The binder covers a patch on a bacterial (2Fe-2S)-binding protein made up of short strands, the loops beside them and the edge of a helix. The binder itself is a helical miniprotein of 86 residues.

Target sequence: MFVAEKKLIHVTSTSDIPNTGFSFEVKNRKIALYMIKDKVYALDDRCTHMRIQMTKGFRNGDIIGCPVHGALFDIATGKVLQAPAYRDIPTFDVIVKNGEVYFDTDQIVDAPELKF

Starting binder sequence: SEELIKSLRELEDKFLAIAKELGDDLLRKRTQFYFDYAIKFARGELDEEIKPEHIANNIRIAYANYKKYVSDEDVEKVIEEVRRLQ

Predicted structure:
Amino acid sequence: MFVAEKKLIHVTSTSDIPNTGFSFEVKNRKIALYMIKDKVYALDDRCTHMRIQMTKGFRNGDIIGCPVHGALFDIATGKVLQAPAYRDIPTFDVIVKNGEVYFDTDQIVDAPELKF
Amino acid sequence: SEELIKSLRELEDKFLAIAKELGDDLLRKRTQFYFDYAIKFARGELDEEIKPEHIANNIRIAYANYKKYVSDEDVEKVIEEVRRLQ
């Protein structure tokens, strides 16, 4: 266990998150931020079926969709709502403090190039 | 294309009336998603990498939940209109 602080990065302000999502990268993994009312949700920015960036897709309310293949997912939970995807999108925790979003990079535990 | 947007809204209205009668809120939300997306496409408001075939596929996915209630003919007419936007 580390005695040192978590590896938090500042991502963006909540006021800067577009309705269609704010994409950022940690350890070669793209992460998308969405706002529902005053709460921030973080999801993997790629459709689990086809690696397409979800932030390039469309959003209606609490639902986002793959721009190419029509799979739908719930923003708050990452759950699949409509085929062709059958796996939920991974979700992540964020810390919001004074309208600023922070992300603990330790949530990204795999080194992409060394493990696969 | 104003004619395509009208056709999309008419088909959406048929689907949404059915979803309301079934009391299926998730079906309603999914339906609205696909038709709102299609209407944005018809208005030229989507990224250029989104092609008519992507929209046609979305409409077929939406229709899969309504096959018991709505004829294939009504849906295929709208799909053909979408494909003409090449």

Every structure and every effect on binding described here comes from computation, not from experiment. Each round alters the parent sequence, meaning the best design so far, and is compared with it. The starting binder has no reliably predicted position on the target.

## Round 1: D47N

D47N ranks lower than the parent sequence and is dropped. It removes a negative charge from a binder loop while keeping the side chain's shape. Neither version docks convincingly, so contacts cannot explain the decline.

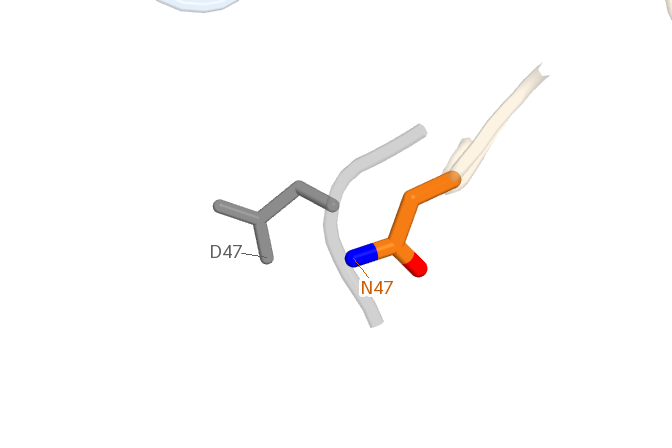
D47N, with no target residue near enough to draw; close-ups show the old side chain in gray, the new one in orange and target residues in blue. Only one of the repeated predictions is pictured each time, with dashes for its possible hydrogen bonds; the description keeps to bonds found in a majority of the models.

## Round 2: F33W and K40M

Together, F33W and K40M underperform in silico. Both lie in the binder's helix 2, where one enlarges an aromatic ring and the other replaces a charged side chain with a long nonpolar one. The pose stays uncertain, and neither change is kept.

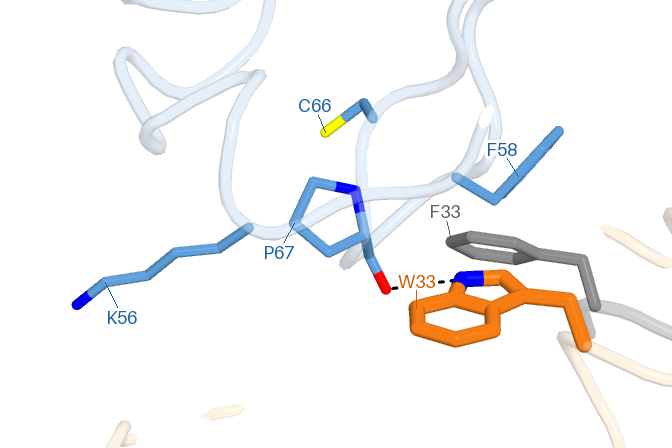
F33W near target Lys56, Phe58, Cys66 and Pro67, with the old binder laid onto the new pose.

## Round 3: R28I

R28I ranks about level with the parent sequence, which stays in place. Trading a flexible, positive side chain in helix 2 for a branched hydrophobic one leaves the binder without a dependable placement.

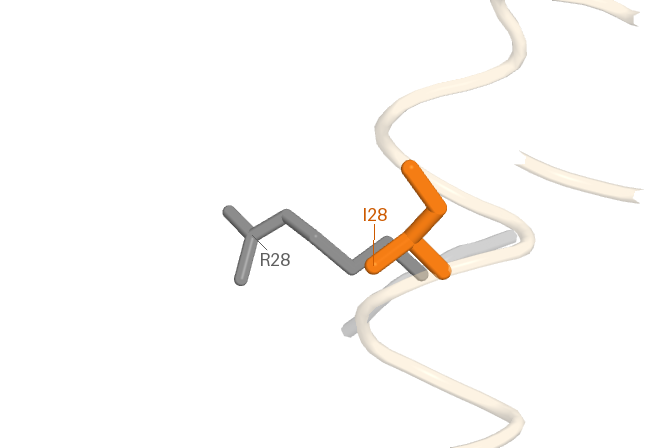
R28I, with no target residue close enough to appear.

## Round 4: F33L

With F33L, the ranking is essentially unchanged and the parent sequence stands. Leucine keeps this helix 2 position hydrophobic but gives up the ring. Since both poses are doubtful, the tie says little about which residue suits the target.

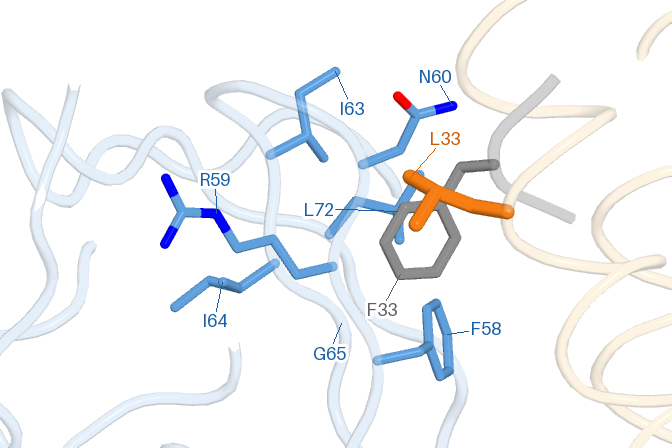
F33L with target residues including Phe58, Ile63, Gly65 and Leu72.

## Round 5: N65S

N65S underperforms in silico and is discarded. Serine is still polar, but it shortens the reach of this side chain in the binder's helix 3. There is no trustworthy interface in which to trace the effect.

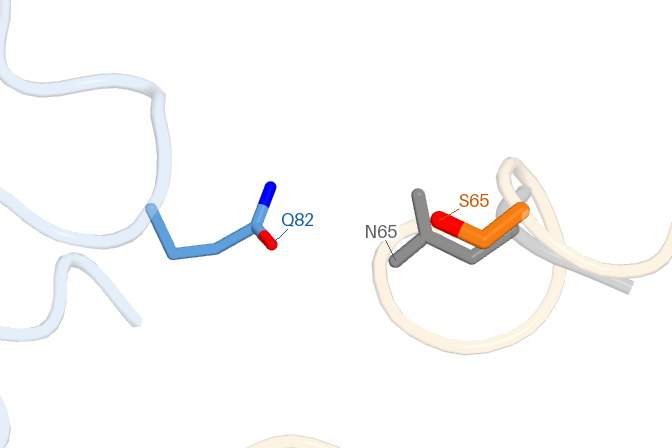
N65S beside target Gln82.

## Round 6: R30E and Y34F

The pair R30E and Y34F ranks lower and is set aside. In helix 2, the first reverses a charge and the second removes a hydroxyl that can form hydrogen bonds. Docking remains unresolved, and either change could be responsible.

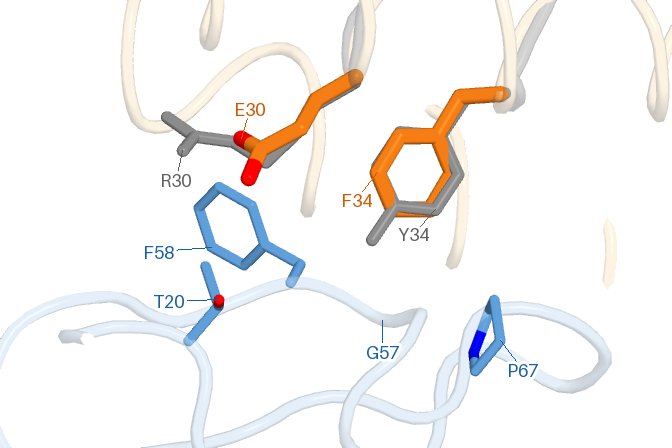
Y34F and R30E near target Thr20, Gly57, Phe58 and Pro67, with the old binder superimposed on the new pose.

## Round 7: Y37E

Y37E ranks below the parent sequence and is not retained. Helix 2 loses a broad aromatic surface and gains a negative charge, though without a settled pose the loss cannot be tied to any contact.

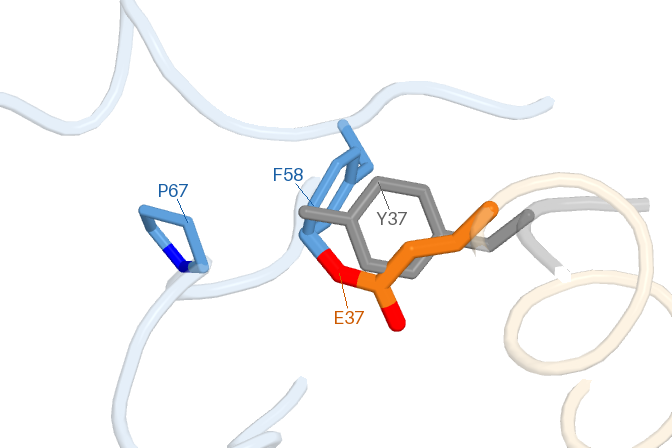
Y37E next to target Phe58 and Pro67.

## Round 8: I50M

In silico, I50M underperforms, so Ile50 stays. Methionine is a more flexible, unbranched hydrophobic residue for this binder loop. The binder's position is uncertain with either side chain.

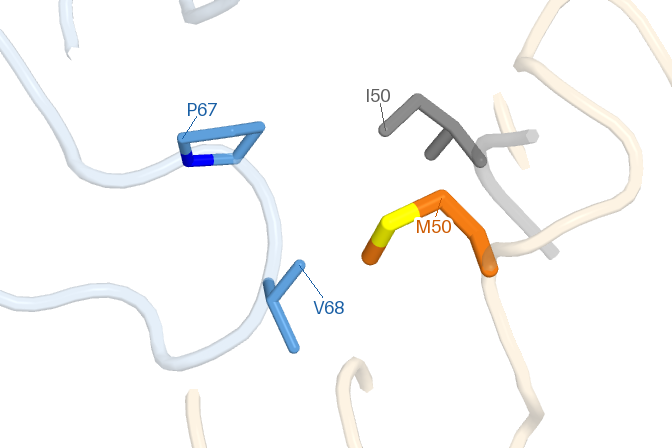
I50M alongside target Pro67 and Val68.

## Round 9: R30H and F33L

Combining R30H with F33L gives a design that ranks lower and is dropped. Because F33L alone makes little difference, the shorter, mostly neutral histidine at binder position 30 is the likelier cause. No reliable contacts are available to support that inference.

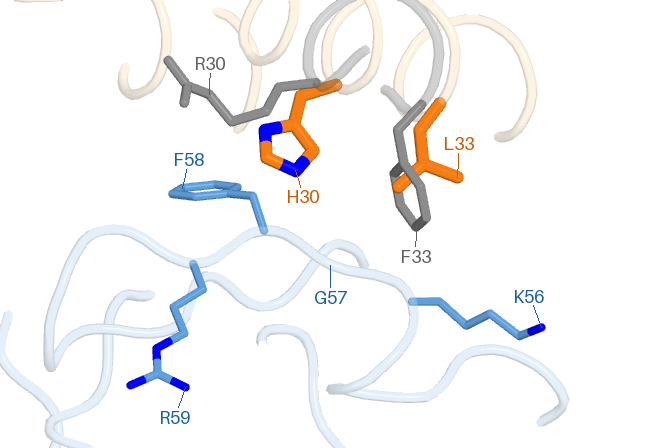
F33L and R30H near target Lys56, Gly57, Phe58 and Arg59, with the old binder overlaid on the new pose.

## Round 10: Y34W and I61L

Y34W with I61L underperforms the parent sequence in silico, and both are discarded. They put a larger ring in helix 2 and move a side-chain branch in helix 3. Their effects cannot be separated, and the complex remains poorly defined.

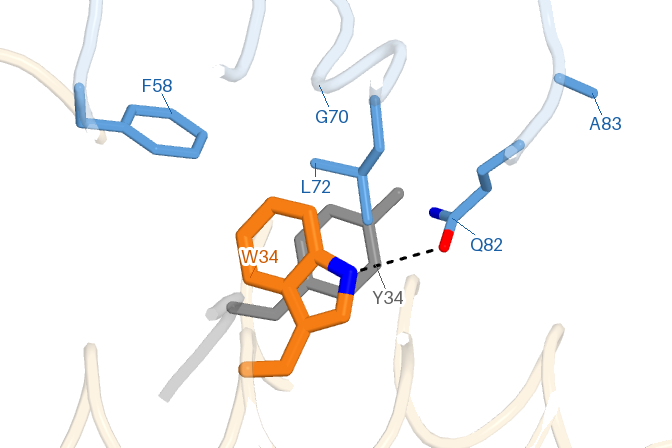
Y34W among target Phe58, Gly70, Leu72, Gln82 and Ala83.

## Round 11: K40A

K40A ranks far higher and becomes the parent sequence. The binder now has a credible pose, in which Ala40 of helix 2 just grazes target Phe58.

So light a contact is unlikely to account for the gain. More plausibly, the long, charged lysine obstructs the approach to the target's aromatic ring, and a methyl group lets the rest of the helix settle. This would also fit the unresolved pose with the long Met40 in round 2, although F33W accompanies that change.

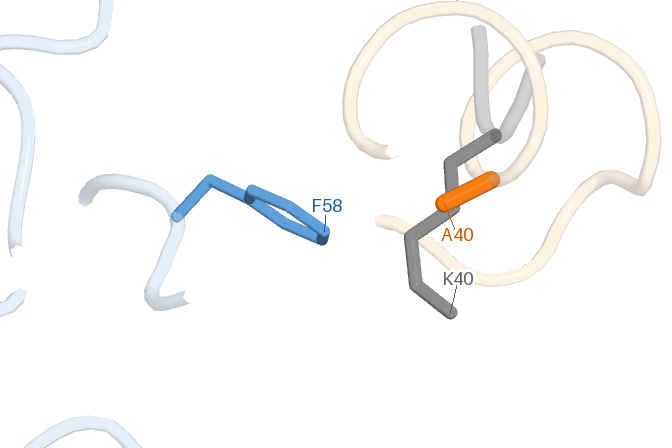
K40A facing target Phe58.

## Round 12: R30K

R30K outperforms the parent sequence in silico and is carried forward. Binder Arg30, in helix 2, rests against target Leu72 and Gln82 and forms hydrogen bonds to Gln82 and the backbone of Leu81. Lys30 keeps those bonds and the Leu72 contact, but does not pack against Gln82 in this model.

Both residues offer a nonpolar stem and a positive, hydrogen-donating tip. The slimmer lysine may fit more easily, but the contacts alone do not explain the improvement.

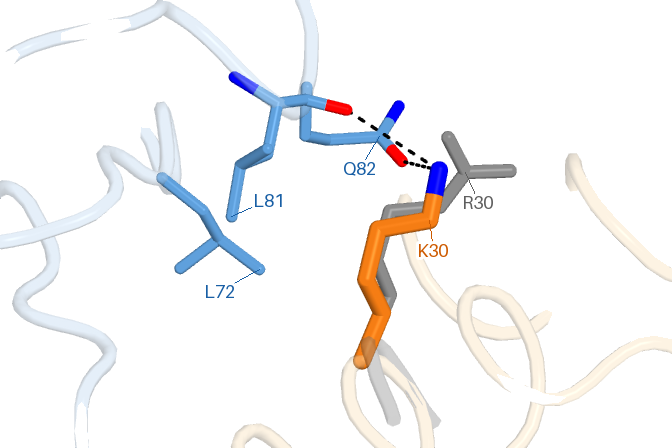
R30K with target Leu72, Leu81 and Gln82.

## Round 13: A40D

A40D ranks far lower, and alanine stays. The light touch of binder Ala40 on target Phe58 gives way to a complex with no dependable pose. Aspartate is short, so length is probably not the only constraint here. A charge of either sign is costly to strip of water beside a nonpolar ring, which would fit the results for both lysine and aspartate.

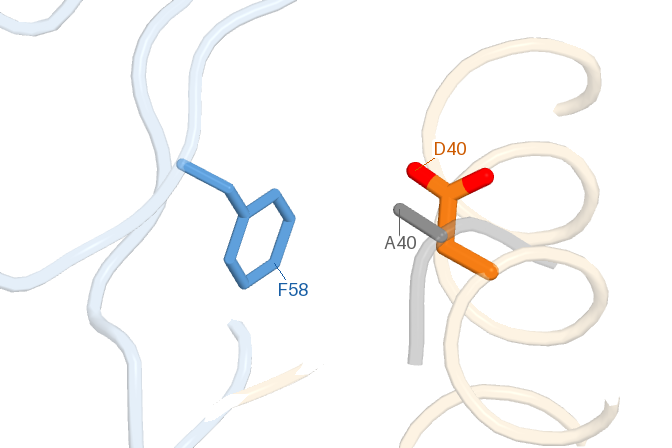
A40D near target Phe58.

## Round 14: K30P and Q32N

K30P and Q32N, both in helix 2, together underperform by a wide margin in silico and are not kept. Pro30 still lies against target Leu72 but cannot make the lysine's hydrogen bonds to Leu81 and Gln82. Binder Gln32 bonds to target Asn60 through its backbone, and Asn32 also forms a hydrogen bond with that residue.

The packing shifts elsewhere too. Binder Lys29 meets target Ile63, binder Tyr34 meets Gln82, and binder Ala40 presses closer to Phe58. Meanwhile, binder Leu26 and Leu46 come away from target Leu81 and Phe58, respectively. The lost hydrogen bonds and proline's tendency to distort helices are plausible causes, but Q32N may contribute.

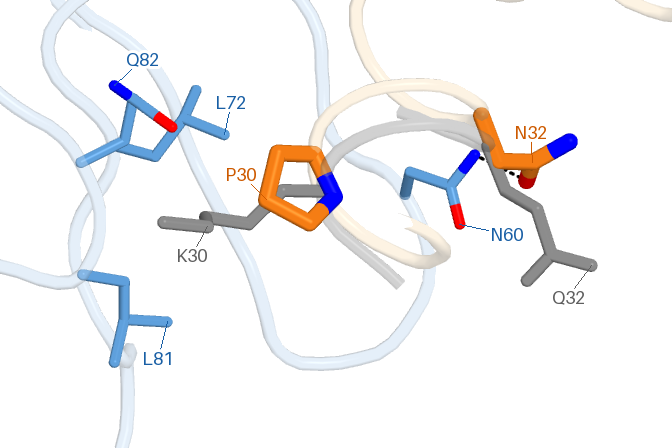
K30P and Q32N with target Asn60, Leu72, Leu81 and Gln82.

## Round 15: N65D

With N65D the design ranks far lower, and the parent sequence is retained. Binder Asn65 in helix 3 forms a hydrogen bond with target Gln82, whereas Asp65 only brushes it. Aspartate has nearly the same shape, but adds a charge and cannot donate a hydrogen bond. Since the shorter serine also ranks lower in round 5, the site seems to need both the reach and the neutral amide of asparagine.

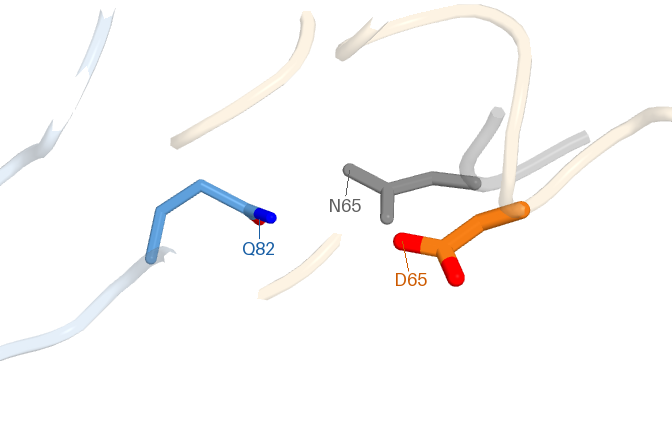
N65D opposite target Gln82.

## Round 16: D47N and I59L

D47N together with I59L ranks higher, and both changes are adopted. In the binder loop, Asp47 has no consistent contact with the target, while Asn47 makes a glancing one with target Lys56. Binder position 59, in helix 3, has no lasting target contact as either isoleucine or leucine. Nearby in the loop, binder Ile50 now packs against target Pro67.

A small rearrangement of the loop may lie behind the gain, but neither change can be credited alone. D47N by itself ranks lower in round 1, on a parent sequence without a settled pose, so its effect may depend on context.

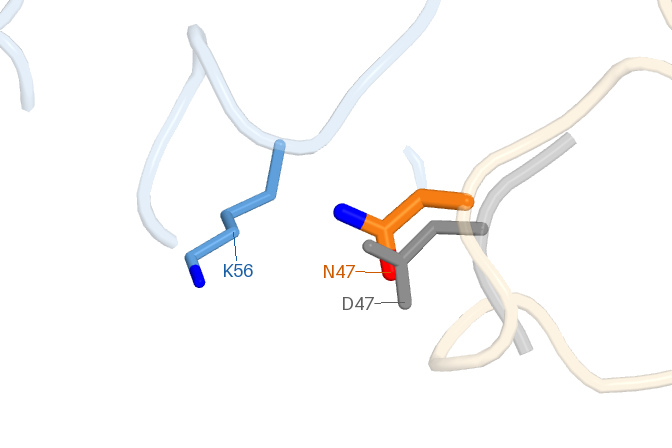
D47N near target Lys56.

## The resulting design

The best design overall carries R30K, K40A, D47N and I59L. It ranks far higher than the starting binder, and its interface is predicted with confidence.

Final binder sequence: SEELIKSLRELEDKFLAIAKELGDDLLRKKTQFYFDYAIAFARGELNEEIKPEHIANNLRIAYANYKKYVSDEDVEKVIEEVRRLQ

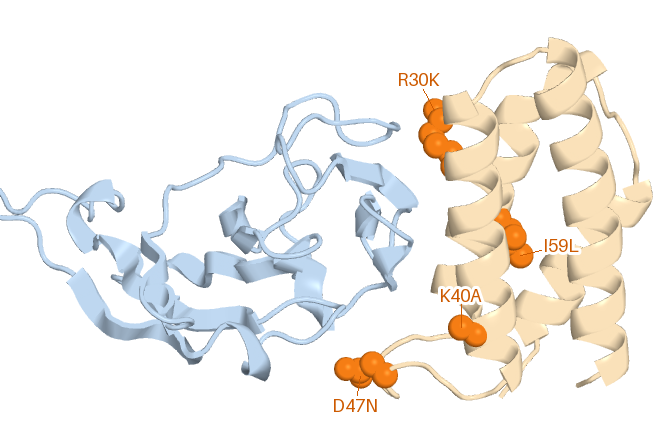
The whole final complex, with the target in pale blue, the binder in pale orange and the side chains that differ from the start as orange spheres.

## What the predictions favor

Helix 2 carries the core of the modelled interface. Binder Phe33 lies across target Phe58 to Asn60, Ile63 to Gly65, and Leu72. Binder Tyr34 packs against target Gly70 and Leu72, and binder Tyr37 against Phe58 and Pro67. The tyrosines also form hydrogen bonds to the backbone of Gly70 and Pro67, respectively. This points to aromatic side chains, with a polar tip at 34 and 37, although substitutions at all three positions are tested only on uncertain poses.

Around target Phe58, the predictions favor a small, uncharged residue at binder position 40. Binder Leu46 and Asp36 also pack against that ring, and Asp36 bonds to target Asn60. Around target Gln82, they favor hydrogen-bond donors with enough reach: the amide of binder Asn65, and binder Lys30, which also bonds to the Leu81 backbone and packs against Leu72 and Gln82 in the final model.

The loop and helix 3 complete the interface. Binder Glu49 forms a salt bridge with target Lys56, and binder Asn57 and Asn58 bond to the backbone of Val68 and Pro67, respectively. Binder Ile50 rests on target Pro67, binder His54 on Val68, and binder Ile61 on Gly70 and Gln82.

The predictions argue against a charge at binder position 40, against aspartate or serine at 65 and, less firmly, against residues at 30 that lack a long, hydrogen-donating side chain.